# Editing a minibinder against Regulator of nucleoside diphosphate kinase

The target was Regulator of nucleoside diphosphate kinase from *Escherichia coli*.

Target sequence: MSRPTIIINDLDAERIDILLEQPAYAGLPIADALNAELDRAQMCSPEEMPHDVVTMNSRVKFRNLSDGEVRVRTLVYPAKMTDSNTQLSVMAPVGAALLGLRVGDSIHWELPGGVATHLEVLELEYQPEAAGDYLL

Starting binder: SSSEEYKELYKELADDLIEILEESGDDDELIKEKTKKVKKKLNKDQIEFFKFLVYDAIFYYEMLKDEETKKQLEKVIKVI

Folding the sequences together gives this model.
Amino acid sequence: MSRPTIIINDLDAERIDILLEQPAYAGLPIADALNAELDRAQMCSPEEMPHDVVTMNSRVKFRNLSDGEVRVRTLVYPAKMTDSNTQLSVMAPVGAALLGLRVGDSIHWELPGGVATHLEVLELEYQPEAAGDYLL
Amino acid sequence: SSSEEYKELYKELADDLIEILEESGDDDELIKEKTKKVKKKLNKDQIEFFKFLVYDAIFYYEMLKDEETKKQLEKVIKVI
């Protein structure tokens, strides 16, 4: 069955496009996956973003259905990573899988090395767009 | 730098990281020493790339429930 429709605001999409063109990231397998997701994504402005969609800088509560574990992470750009316990890079396989999903959505995403992941978004503890933080 | 140069750097840093993990065990000073040696050969942009790789590895081993390797990598990231 097809992946759920994902929604990405145009600011996040533009920033990710720029990130993926950098030599450091352009050749990584995850770059191809993110480009594919962006190509099929529904786009909107930050002001129009539904408040239940995972966006950059959202604090996301999610469940890995493969092992049942629940985690809370803020989705960040790689250069902003400072704490692995509270943050997750959008360039990490799980981070890329979460971007653009709605609360209640799930998606299958394969990790490097063949480890399968099924992710379910349970809750957004913070979403910048819902808080009016349109320029983060 | 080109994306091909970064593909080669990726492989090199992955090998370096594996070597740090295998040779250091839980010896904090050895982890620090070996990590500084890898860092010394990198420019500023390559250091940021190395940080990215280590953070990715931390989450990967968290998902595998390999707490010992995760803890080693947390010590590596503190040095970078």

All structures and outcomes described here were computed predictions, not laboratory measurements.

## Round 1

With K7A, M63F and K65G, the binder was predicted to bind about as tightly as the starting design, which remained the reference, the best so far and the basis for further edits. On binder helix 3, Phe63 kept methionine's contacts with target Asn64, Leu111 and Thr117 and added Arg71, Val94 and Leu119. However, Ala7 lost target Gly27, and Gly65 gave up a salt bridge to target Glu69. Gains and losses may have cancelled.

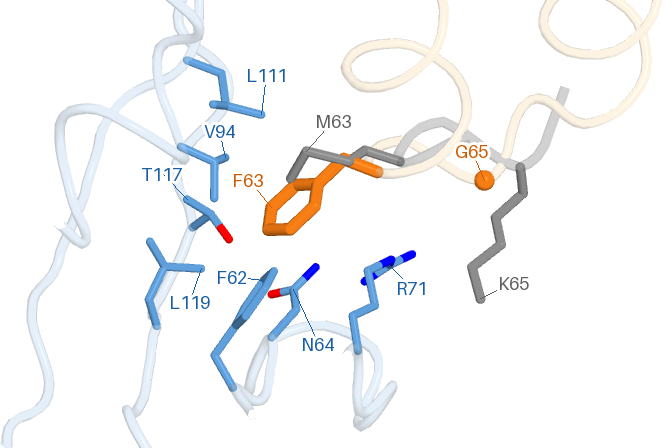
M63F and K65G, with old side chains gray, new ones orange, and target residues including Val94, Leu111 and Leu119 blue. Each close-up shows one of several predicted models, with close polar atoms joined by dashes; some don't hold up in repeat predictions, and the text doesn't count them.

## Round 2

S3T was predicted to bind slightly more tightly and became the reference. On binder helix 1, serine had only grazed target Pro23, Ala26 and Gly27, whereas threonine rested against Ala26. Its extra methyl group probably suited this small, nonpolar patch of loop.

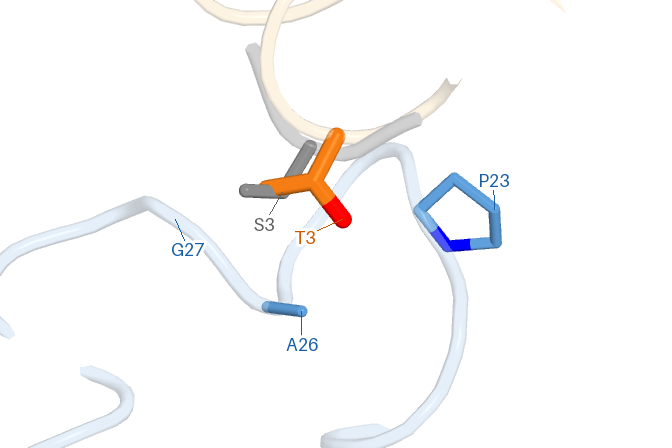
S3T beside target Pro23, Ala26 and Gly27.

## Round 3

Combining T3S, F49Q and F52G gave a design predicted to bind far more weakly than the reference. Binder Phe52, on helix 3, had lain among target Tyr25, Leu28, Pro78 and Met91, and glycine kept none of these contacts. Gln49 traded target Ala24 for Leu28, while Ser3 undid the previous edit. Vacating a hydrophobic patch plausibly hurt, though no edit was isolated.

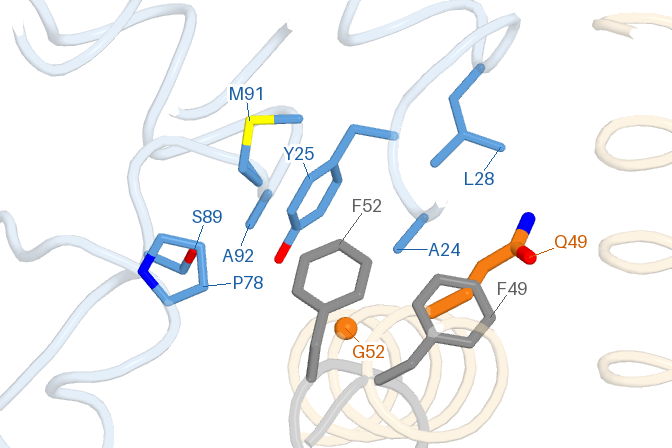
F52G and F49Q with target Ala24, Tyr25, Leu28, Pro78 and Met91.

## Round 4

The variant carrying Y6F, K7S, I58H and M63K was predicted to bind far more weakly. Binder Tyr6 and Lys7 had touched the target loop around Ala24, Ile58 had met target Ser84, and Met63 target Asn64 and Leu111. The variant could not be placed reliably, so its contacts were unknown. A charged lysine beside target Leu111 was one possible liability.

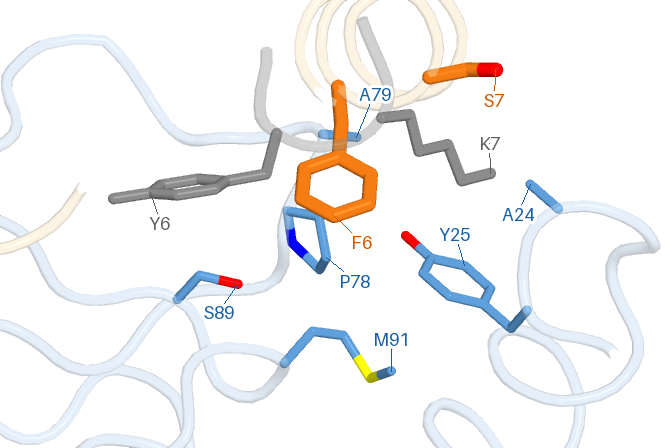
Y6F and K7S, with the old binder overlaid on the new pose, near target Ala24, Tyr25 and Met91.

## Round 5

After T3S, T35V, D45E and F52A, the binder was predicted to bind much more weakly. Binder Ala52 merely brushed target Tyr25, its methyl group too short to cover the patch that phenylalanine had occupied. Ser3 also lost threonine's steady contact with target Ala26. Binder positions 35 and 45 made no lasting contact before or after, so suspicion fell mainly on the other two edits.

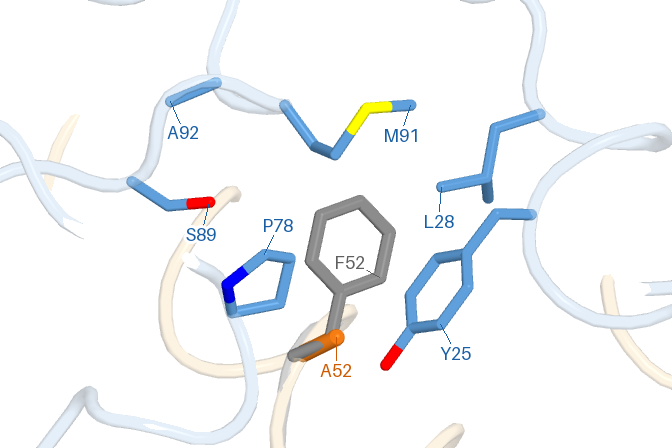
F52A facing target Tyr25, Leu28, Pro78 and Met91.

## Round 6

Y6F, E12Q and Y60A left predicted binding essentially unchanged, and the reference stood. Binder Phe6 lay against target Pro23 and Ala24 just as tyrosine had, suggesting that the hydroxyl was dispensable. Binder position 60 exchanged target Leu111 for Pro112, and position 12 stayed out of the interface.

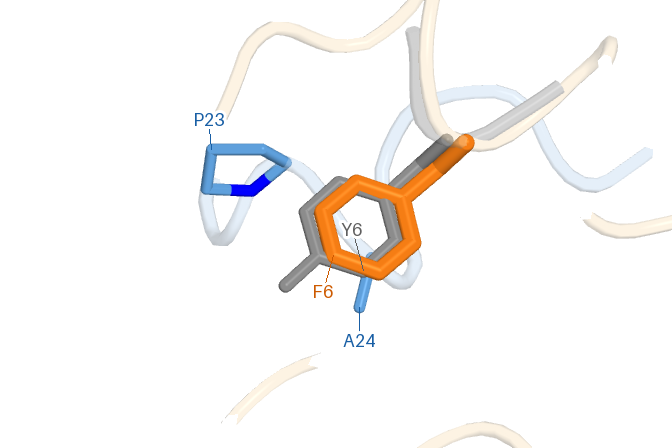
Y6F against target Pro23 and Ala24.

## Round 7

A design with F49K, F59M, E62Y and E74L was predicted to bind far more weakly. In the reference, binder Glu62 formed salt bridges with target Arg71 and Arg73, Phe59 covered target Leu88 and Val94, and Phe49 met target Ala24. Binder Glu74 was peripheral. Neutral tyrosine could not replace the salt bridges, which may have mattered, but no trustworthy pose emerged to show the new contacts.

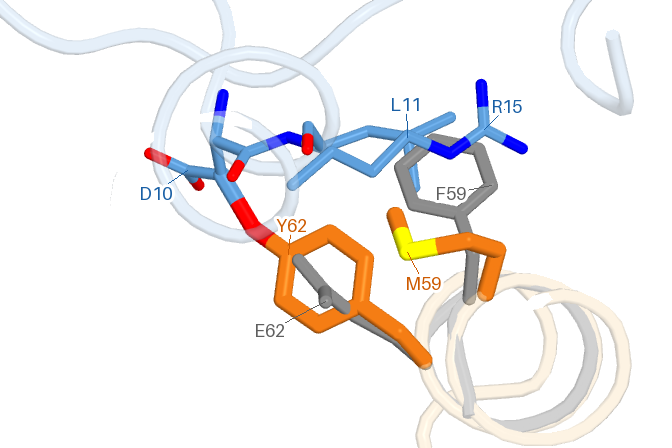
E62Y and F59M, with the old binder overlaid on the new pose, near target Asp10, Leu11 and Arg15.

## Round 8

E48I, F52G and I58L produced a binder predicted to bind more weakly. Binder Gly52 again abandoned the patch around target Tyr25 and Met91. Leu58 preserved isoleucine's contact with target Ser84, and binder position 48 had no steady partner in either form, leaving the missing ring as the likeliest cause.

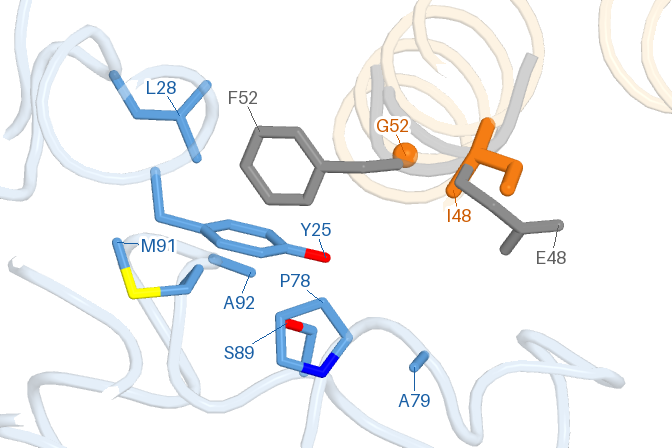
F52G and E48I with target Tyr25, Leu28, Pro78 and Met91.

## Round 9

With V38I, F49Q, F52G and Y55F, the design was predicted to bind about as tightly as the reference, which was retained. Binder Gly52 lost the same contacts as before. Phe55 still lay on target Met81, Thr82 and Ser84, but lacked tyrosine's hydrogen bond to the Thr82 backbone. Gln49 moved from target Ala24 to Leu28, and binder position 38 remained outside the interface.

Removing binder Phe52 was therefore not always costly. V38I or Y55F may have compensated, but the contacts did not reveal how.

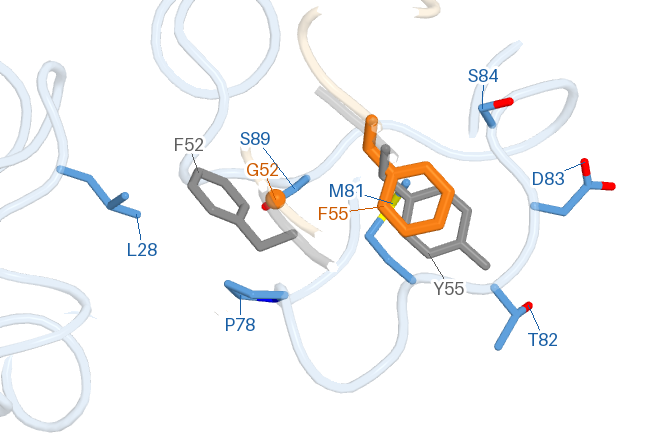
Y55F and F52G with target Leu28, Pro78, Met81, Thr82 and Ser84.

## Round 10

The single edit I58Y was predicted to make the design bind more weakly. On binder helix 3, Tyr58 kept the contact with target Ser84 and added a hydrogen bond to Asn85. Meanwhile, binder Tyr55 lost its packing and hydrogen bond with target Thr82, and binder Phe52 lost target Pro78. The bulkier ring may have unsettled its neighbours at a cost greater than the new bond repaid.

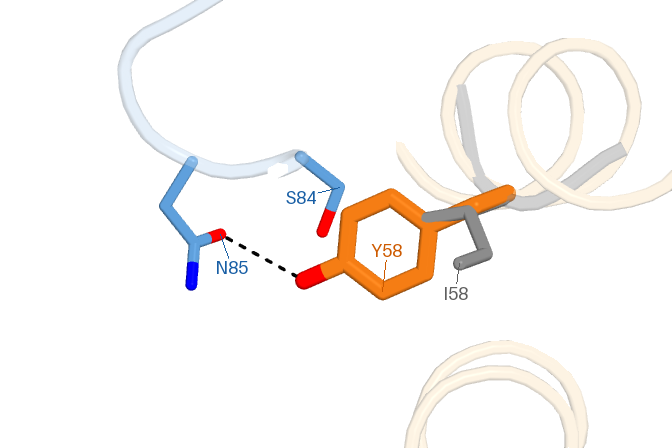
I58Y beside target Ser84 and Asn85.

## Round 11

T3L, D56V, F59K and Y60L together were predicted to make the design bind far more weakly. Previously, binder Thr3 had touched target Ala26, Asp56 had skimmed target Ala92 and Pro93, and Tyr60 had met target Leu111. Replacing binder Phe59 with lysine would bring a charge against nonpolar target Leu88 and Val94. That was a plausible penalty, but the new pose was too uncertain to confirm it.

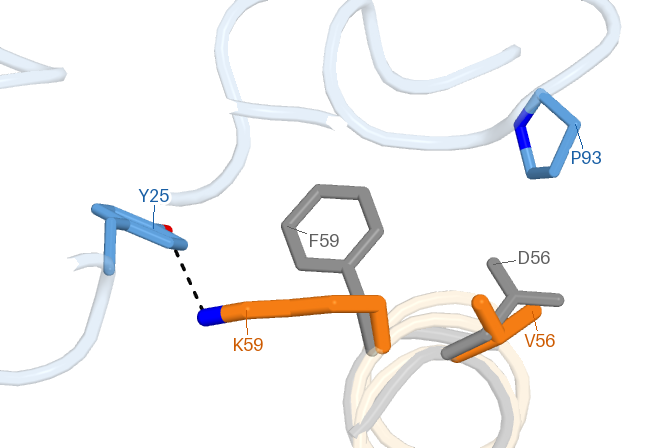
F59K and D56V, with the old binder overlaid on the new pose, near target Tyr25 and Pro93.

## Round 12

Carrying Y6F, Y61H, M63F and E67L, the binder was predicted to bind slightly more tightly, and all four edits entered the reference. Where binder Met63 had touched target Asn64 and Leu111, phenylalanine also reached Arg71, Val94, Thr117 and Leu119. Binder Phe6 kept tyrosine's partners, and positions 61 and 67 had none. Fuller coverage of this largely hydrophobic surface was the likeliest benefit, although M63F was not tested alone.

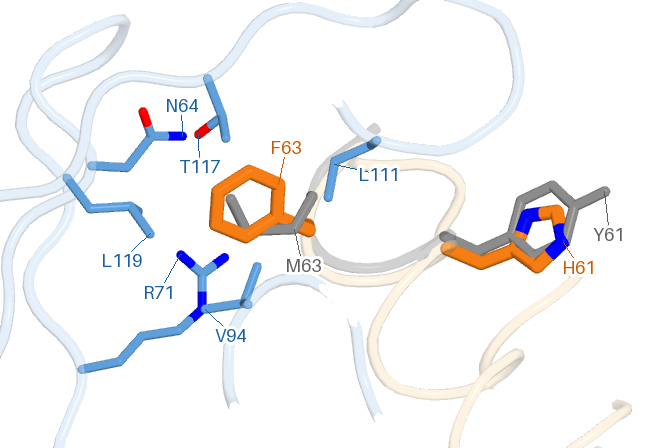
M63F and Y61H with target Asn64, Val94, Leu111 and Leu119.

## Round 13

S2L, K36N and D56N yielded a design predicted to bind more tightly, which became the reference. Binder Asn56 settled against target Ala92, which aspartate had hardly reached; a neutral amide may be easier to bury there than a carboxylate. Binder Leu2 touched target Pro23 as serine had, but offered more nonpolar surface. Binder position 36, on helix 2, made no steady contact. The credit could not be divided among the three.

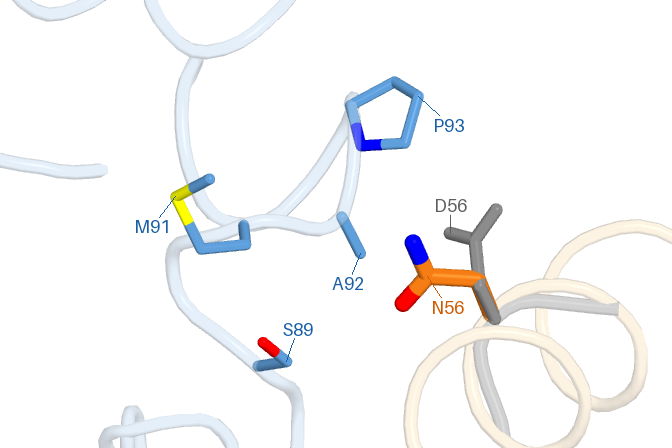
D56N near target Ser89, Met91, Ala92 and Pro93.

## Round 14

With F63L alone, the binder was predicted to bind more weakly. Binder Leu63 retained target Asn64 and Trp109 but lost Val94, Leu111, Thr117 and Leu119. Since both side chains are hydrophobic, the comparison suggested that the ring's reach and broad face mattered here.

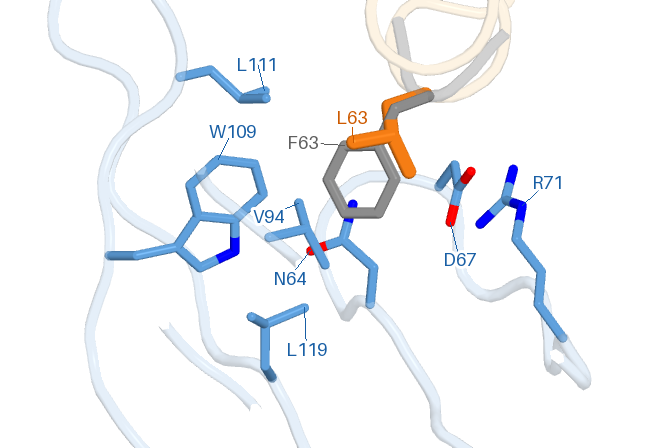
F63L among target Asn64, Val94, Trp109, Leu111 and Leu119.

## Round 15

F59V made no appreciable difference to predicted binding and was not carried forward. Binder Val59 kept target Leu88 and Val94 while losing Phe62 and Arg71. Elsewhere, binder Asn56 gained a hydrogen bond to the backbone of target Met91. A smaller hydrophobic side chain apparently sufficed, perhaps helped by such adjustments.

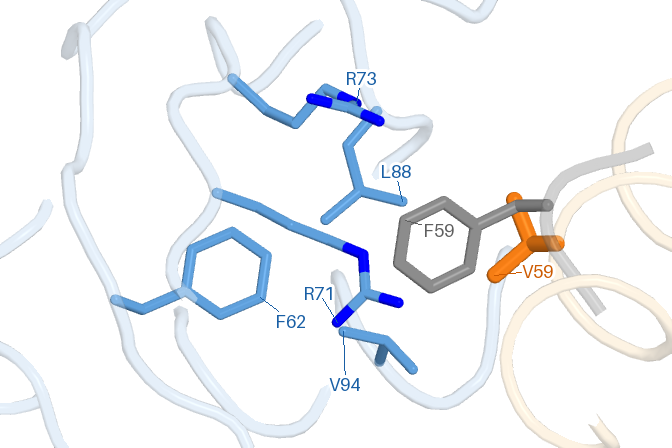
F59V with target Phe62, Arg71, Leu88 and Val94.

## The final design

The best design came from round 13 and was predicted to bind far more tightly than the start, with a confidently modelled interface. It carried S2L, S3T, Y6F, K36N, D56N, Y61H, M63F and E67L.

Final binder: SLTEEFKELYKELADDLIEILEESGDDDELIKEKTNKVKKKLNKDQIEFFKFLVYNAIFYHEFLKDLETKKQLEKVIKVI

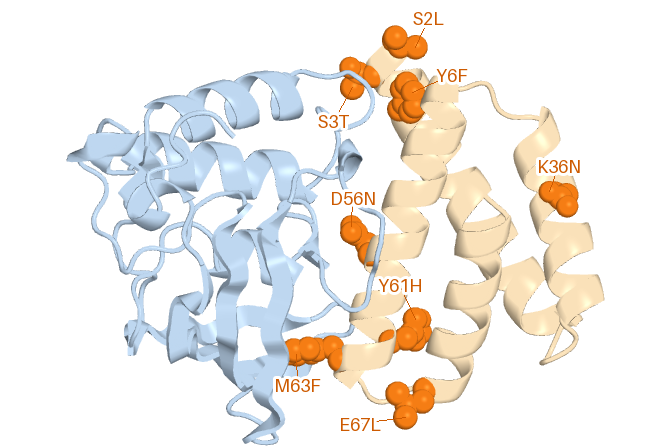
The final complex, with the target pale blue, the binder pale orange, and side chains differing from the start as orange spheres.

## What this target wants from a binder

The predictions favored an interface carried by binder helix 3, with aromatic rings on two hydrophobic patches: Phe63 against target Val94, Trp109, Leu111 and Leu119, and Phe52 against target Tyr25, Leu28, Pro78 and Met91. Between them, binder position 59 accepted phenylalanine or valine, and neutral Asn56 belonged to a favorable combination.

Polar contacts accompanied this core, though none was tested alone. Binder Glu62 paired with target Arg71 and Arg73, Lys65 with target Asp67 and Glu69, and Tyr55 with the backbone of target Thr82. On binder helix 1, threonine was slightly preferred to serine at position 3, while Leu2 and Phe6 offered nonpolar surface to target Pro23.

The predictions disfavored leucine at binder position 63, tyrosine at 58 and, with one unexplained exception, glycine or alanine at 52. Lysine at 59 or 63 and loss of Glu62 also looked risky, although that evidence came only from combined edits with unreliable poses.